Designing a minibinder for a fungal COQ10 protein

The target is a coenzyme Q-binding protein COQ10 START domain-containing protein from the fungal order Polyporales, possibly a single domain of it. Its site combines a hydrophobic helix, a short stretch of strand and neighbouring loops.

Target sequence: MLEASTNLPPPAYSGPLTCYVSREISASTERVWGVLSDFPKYPECQEITDKSGKTVLEDQTPAKGKYLNMKVHIPPTMDDSVQAQTAFELIIHYDDASHRLAWKNLLPSWFIRAERWQALSITEDGKTLYESREVFAGIGAYLIKWFISKNLTKSFEAMADALKSTSEQ

Starting binder, 74 residues: DDEKEKLKKYLIEIAQELQEKYEEDYKNNGPDPVTDELMSIVKMIQIAVRNNDLDYDKLEFIKFVLEGMLKKAQ

Backbone model:
């Protein structure tokens, strides 16, 4: 009757901005998961660190409680003076069996609360569905919505496209 | 017009003051990735205000946010 549903859990909160991207990928879910979870290879500036953000851990296997230091390239929202953004995150979920990965920002919650979930599922025709969702709340989320959301969406799409092309090789 | 430009100048100044406070925090307490991220966001807000023709409602909201951030940085 109803078609396959999302493997993203319901959001834990709501806010003024949700950034969502999805891609159908012609590769097995295990192949796609292997690419997605291999942080040093996939995103060139995505490293697992200690809580200080300065010490890159020897074991780059994702796990709940590990920290991520990311360099995010957000294309111009204004002019060409916009630079790459840094982001320091805490991995709150990583599960090989369910193919789910999530992290949250560490900014003060009175300003911005952000939580990104990525999940894989199997489509009706046997392909892999990749989904990424980030929900922004807090007073600063309106600023993200107004100034950054278009370029943030482009960054999510670029990451999803890179995941797709790499997985389908 | 003139009031919008005065508000933009005020917001650019608050954003600058915030950046100076975060730089002082770095000098006093050493590097912190959360403070670095806040600095980056404030810089982006400052650029957005300087380089865009934002409507009054957005400028007033940015004022509310930046003044709140400045109060927290005290």

All structures and changes in binding described here are computed, with nothing measured in a laboratory. Each trial edits the best binder so far, called the reference, and is judged against it.

Trial 1. Binder K58 touches target W146, and binder F61 lies against target I139, Y142, L143 and W146. What does K58R+F61Y do?

Prediction: The variant is expected to be a stronger binder and becomes the reference. Both positions keep their partners, and Y61 adds a hydrogen bond to the backbone of target I139. That bond may explain the gain, though neither edit is tested alone.

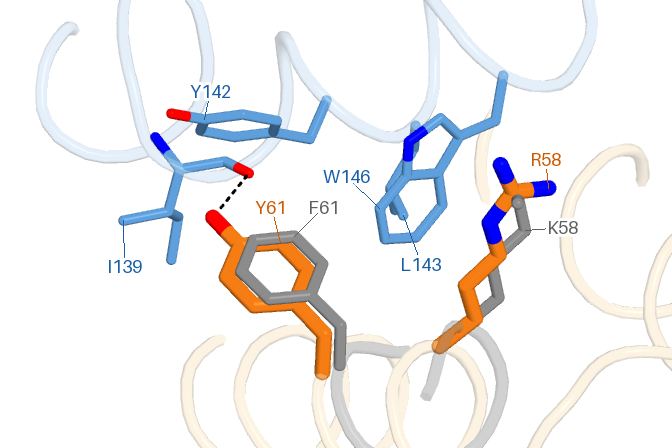
F61Y and K58R beside target I139, Y142, L143 and W146, with old side chains gray, new ones orange and target residues blue. The close-ups each come from a single predicted structure, whose polar contacts are dashed; the discussion ignores those that don't recur across predictions.

Trial 2. What follows from P33K+V34A+E37R+F64D? On the target, P33 meets S52 and F88, V34 meets L106 and L107, and F64 meets I139. Binder E37 touches target A87 and L107 and hydrogen-bonds to the F88 backbone.

Prediction: A much weaker binder is expected, with no reliable placement on the target. Trading nonpolar contacts for charges is a plausible cause.

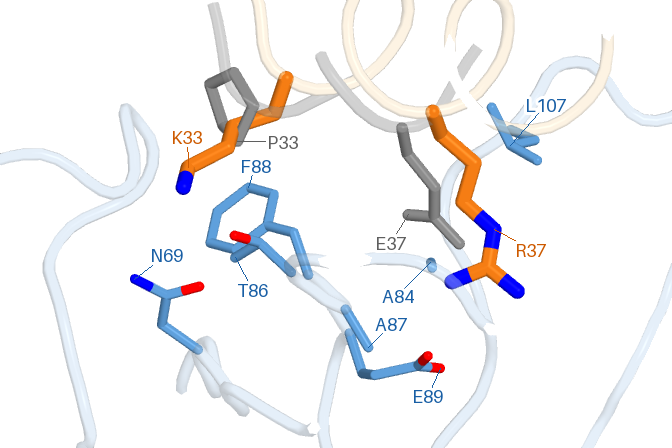
E37R and P33K near target A87, F88, E89 and L107.

Trial 3. Binder D2 has no lasting contact, V34 touches target L106 and L107, L38 touches target L107 and F111, and K72 touches target W110. How does D2S+V34I+L38K+K72E fare?

Prediction: Expected binding is about the same, so the reference stays. I34 keeps only target L106, K38 keeps only L107, and E72 still meets W110, which binder M69 lets go. The charge reversal suggests that position 72 need not be positive.

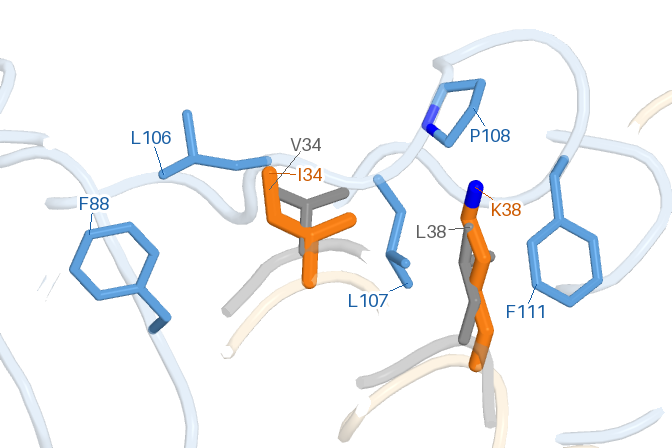
V34I and L38K with target L106, L107 and F111.

Trial 4. What happens with V34S+I45V, where V34 rests on target L106 and L107 and I45 on target L143?

Prediction: The variant should bind much like the reference, which is retained. S34 hydrogen-bonds to the target L106 backbone, and V45 still reaches L143. Binder L38 gains target P108, while binder P33 and Y61 lose target S52 and L143 respectively. Gains and losses may cancel.

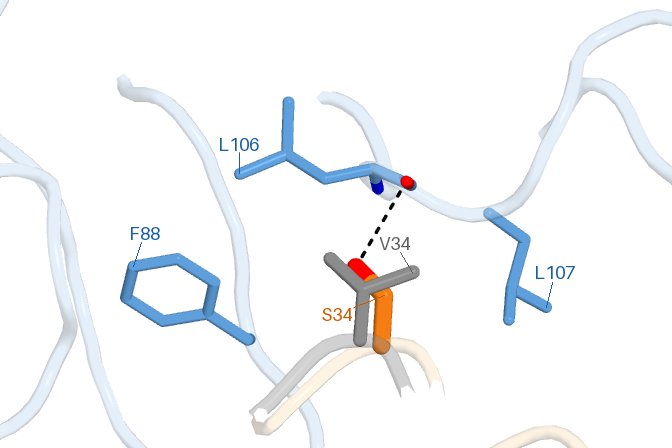
V34S beside target F88, L106 and L107.

Trial 5. Binder V34 touches target L106 and L107, while E37 bonds to the target F88 backbone near the like-charged E89. Does V34I+E37Q matter?

Prediction: Little change in binding is expected, and neither edit is kept. I34 touches only target L106. Q37 preserves the hydrogen bond and lies against target A87, F88 and L107. Relieving the charge repulsion seems to offer little here.

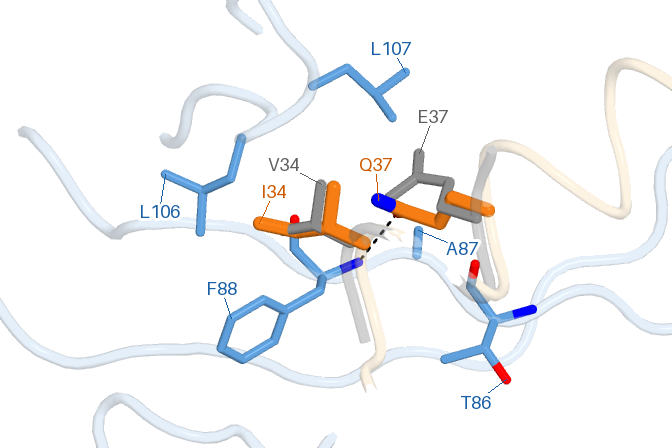
E37Q and V34I among target A87, F88, L106 and L107.

Trial 6. V34A+M69T shortens two side chains, the first touching target L106 and L107, the second target W110 and F111. What is the effect?

Prediction: This is expected to be a weaker binder and is set aside. A34 only grazes its leucines, and T69 keeps W110 but loses F111. Binder L38 also loses target L107, although binder M44 gains target M78. Thinner hydrophobic cover over the target loop probably matters, and either edit could be responsible.

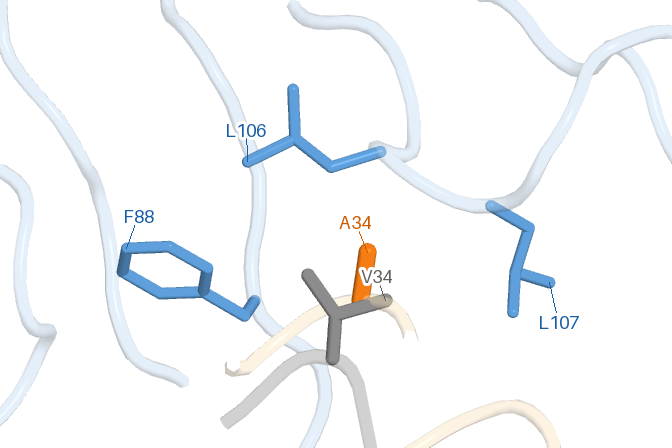
V34A near target F88, L106 and L107.

Trial 7. Binder Y61 lies along the target helix, bonded to the I139 backbone, and V65 sits among target F111, I139 and L143. What about Y61W+V65Y?

Prediction: Far weaker binding is expected, and no dependable complex emerges. The larger rings may crowd a closely fitted surface.

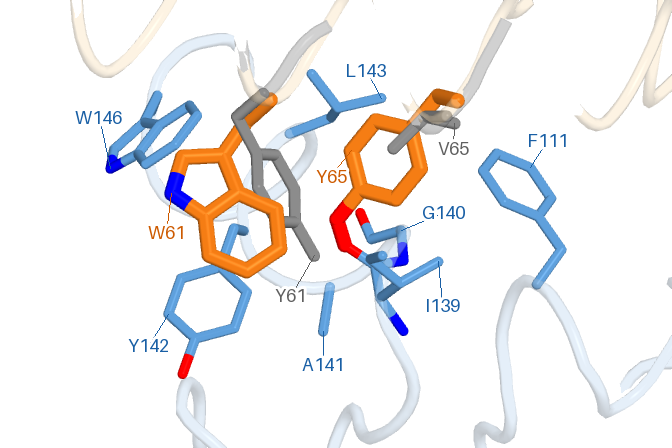
V65Y and Y61W with target F111, I139, L143 and W146.

Trial 8. How does I41D+Y61I+I62L+V65A compare? Binder I41 touches target F111, I62 touches target F147, and Y61 and V65 both cover target I139 and L143.

Prediction: The result is expected to be a much weaker binder, its position uncertain. Likely reasons include a charge in a hydrophobic patch, loss of the tyrosine's hydrogen bond and a gap at position 65.

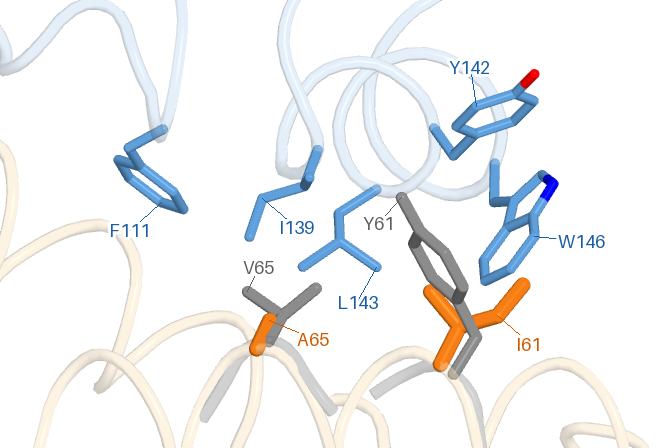
Y61I and V65A, laid onto the reference's pose, near target F111, I139, L143 and W146.

Trial 9. Binder S40 just brushes target Q85 and T86, and binder L54, in a loop, touches target F147. What does S40Q+L54A bring?

Prediction: Modelled binding is essentially unchanged, and the reference stands. Q40 hydrogen-bonds to both backbone and side chain of target T86, and binder L38 gains target P108, but A54 loses F147. The new bonds may offset that loss.

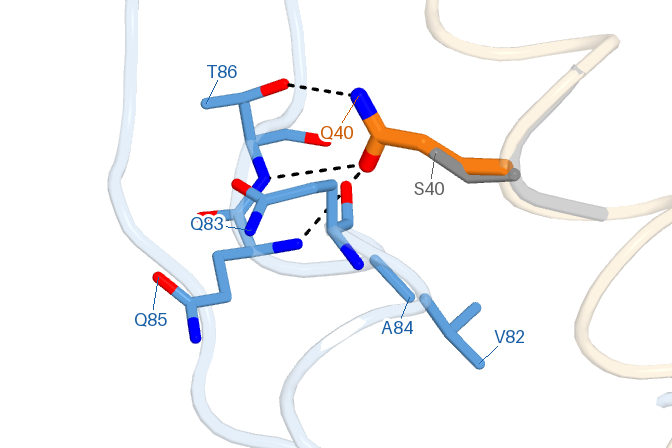
S40Q beside target Q85 and T86.

Trial 10. What comes of P33H+V65W+M69F+K72V? P33 touches target S52 and F88, and V65 touches target F111, I139 and L143. M69 and K72 share target W110, with M69 also reaching F111.

Prediction: A far weaker binder is expected, and it cannot be placed with confidence. As in trial 7, a bulky ring at position 65 may not fit, though other edits accompany it both times.

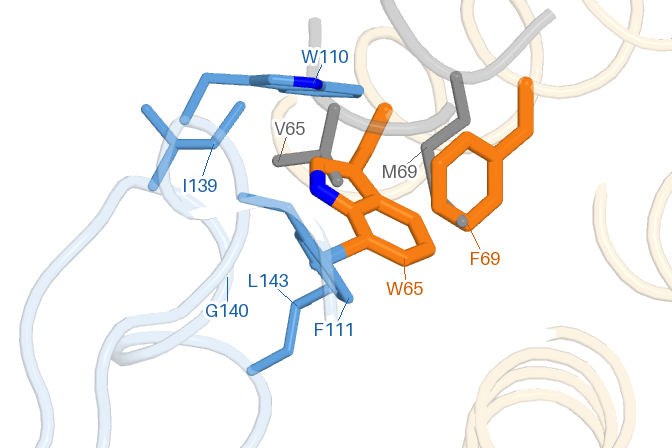
V65W and M69F near target W110, F111, I139 and L143.

Trial 11. Binder E37 bonds to the target F88 backbone, S40 skims target Q85 and T86, I41 touches target F111, and L54 touches target F147. Where does E37Q+S40E+I41F+L54I lead?

Prediction: A stronger binder is expected, and all four edits enter the reference. Q37 keeps the backbone bond, E40 bonds to the backbone and side chain of target T86, and I54 holds F147. F41 spans target F111, I112 and L143, and binder I62 also gains L143. The ring's wider reach and the added strand bonds, with F147 still covered, may act together.

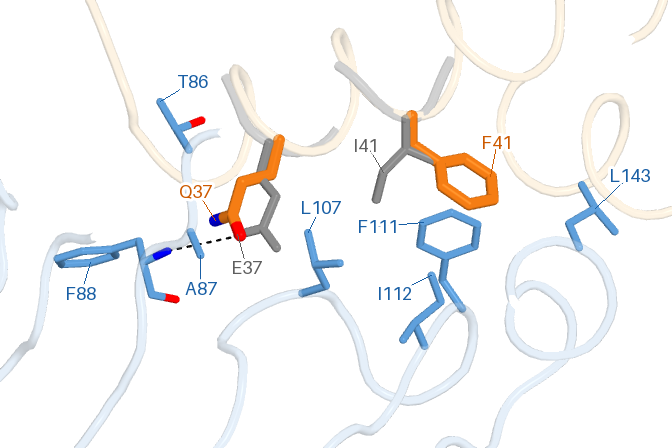
E37Q and I41F with target F88, F111, I112 and L143.

Trial 12. What does F41L+M69F do, given that F41 meets target F111, I112 and L143, and M69 meets target W110 and F111?

Prediction: Binding is expected to weaken, so the reference holds. F69 keeps both partners, but L41 reaches only F111. Binder L38 loses target F111, and binder I45 and I62 lose target L143. This points toward the missing ring at position 41, without clearing M69F.

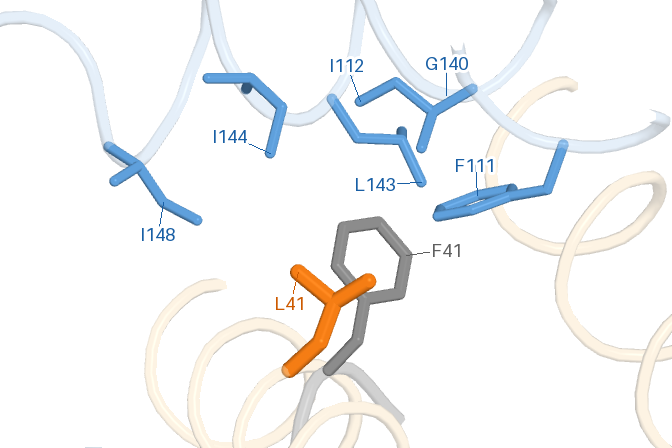
F41L among target F111, I112 and L143.

Trial 13. Binder I62 contacts target L143 and F147, while G68 hardly reaches target W110. How does I62T+G68K turn out?

Prediction: The variant is expected to be a stronger binder and takes over as the reference. T62 keeps only L143, and K68 lies against W110. Binder F41 gains target I144 and I148, binder M44 gains target Q85, and binder V34 leaves target L106 and L107. Lysine's long chain against the tryptophan ring may help, as may closer seating of F41.

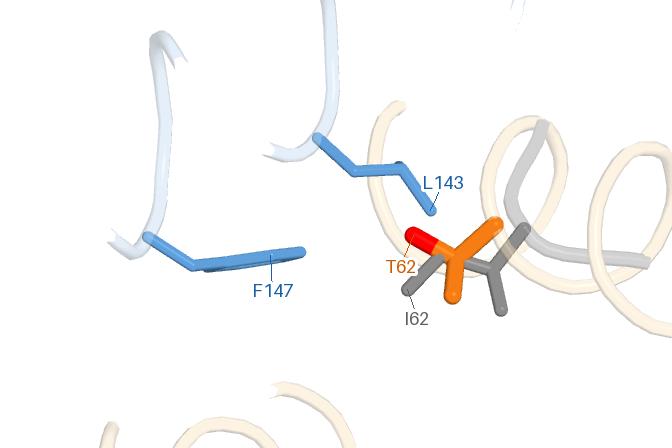
I62T beside target L143 and F147.

Trial 14. Binder D36 grazes target T86, and K43 has no regular partner. Does D36L+K43I make a difference?

Prediction: A similar binder is expected, and the edits are dropped. L36 settles against T86, I43 stays unengaged, and binder F41 loses target I144. Extra hydrophobic surface at the rim appears to add little.

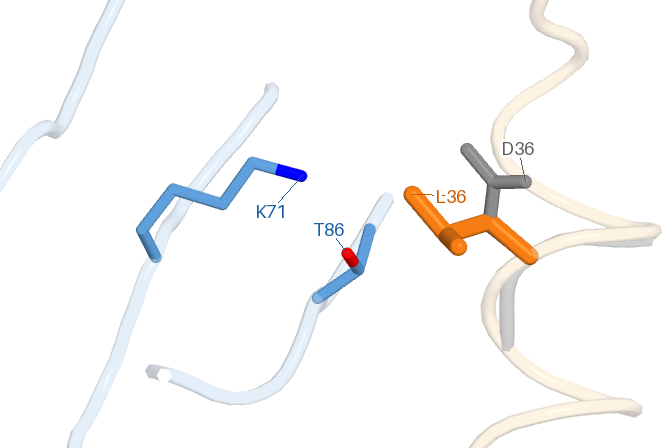
D36L near target K71 and T86.

Trial 15. What about N52Q+K72A, with binder N52 lacking a stable contact and K72 resting on target W110?

Prediction: Expected binding stays roughly level, leaving the reference in place. Q52 brushes target F147, and A72 still meets W110. Binder K68 gains target I139, while binder Q37 and M69 lose target L107 and W110 respectively. Lysine again seems dispensable at position 72.

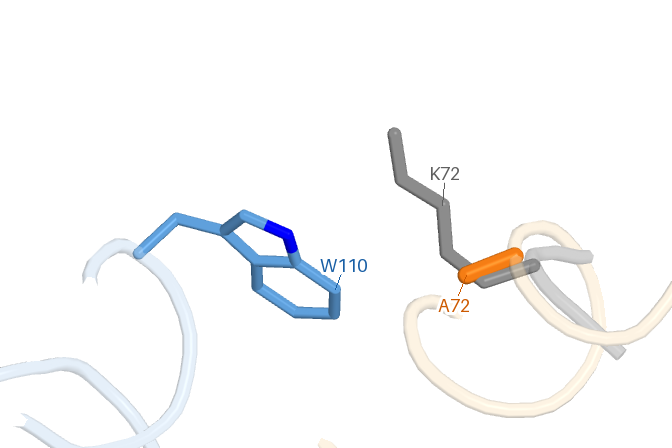
K72A beside target W110.

Trial 16. Binder Q37 bonds to the target F88 backbone, F41 nestles between target F111 and the helix, M44 touches target Q85 and I148, and R58 touches target W146. What follows from Q37F+F41R+M44I+R58Y?

Prediction: This is expected to be a much weaker binder, with no trustworthy arrangement to inspect. Burying arginine at position 41 and removing the hydrogen-bonding side chain at 37 are plausible causes.

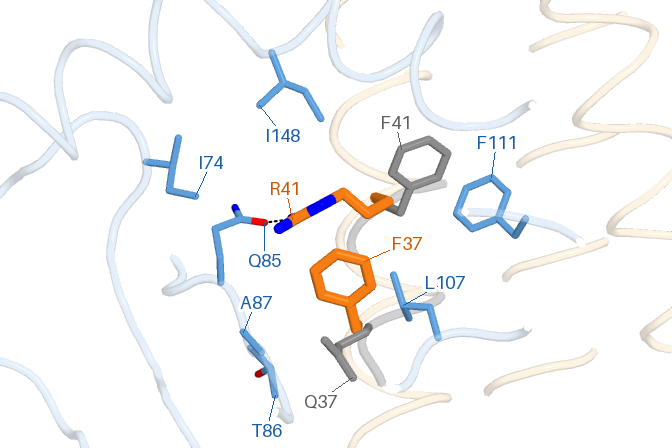
F41R and Q37F near target T86, A87, L107, F111 and I148.

The best design is the reference from trial 13, expected to be a much stronger binder than the start. It carries E37Q+S40E+I41F+L54I+K58R+F61Y+I62T+G68K, and its interface is predicted with confidence.

Final binder: DDEKEKLKKYLIEIAQELQEKYEEDYKNNGPDPVTDQLMEFVKMIQIAVRNNDIDYDRLEYTKFVLEKMLKKAQ

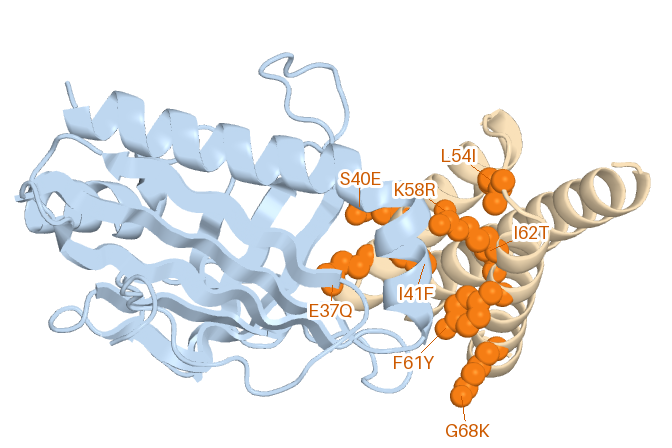
The final complex, with the target pale blue, the binder pale orange and side chains that differ from the start as orange spheres.

For this target, the predictions favor a hydrophobic centre on the binder: phenylalanine at 41 bridging target F111 and the helix, compact valine at 65, and tyrosine at 61 lying along that helix and bonding to the target I139 backbone. Around it, they favor nonpolar side chains at 45 and 54 near target F147, and long ones at 58, 68 and 69 against target W146 and W110. The target strand suits polar partners, with glutamine at 37 bonding to F88 and glutamate at 40 to T86.

Binder positions 34 and 72 appear more tolerant. The predictions argue against charge at 41, large rings at 65 and stripping several hydrophobic contacts at once. Because every trial combines edits, each preference remains an inference.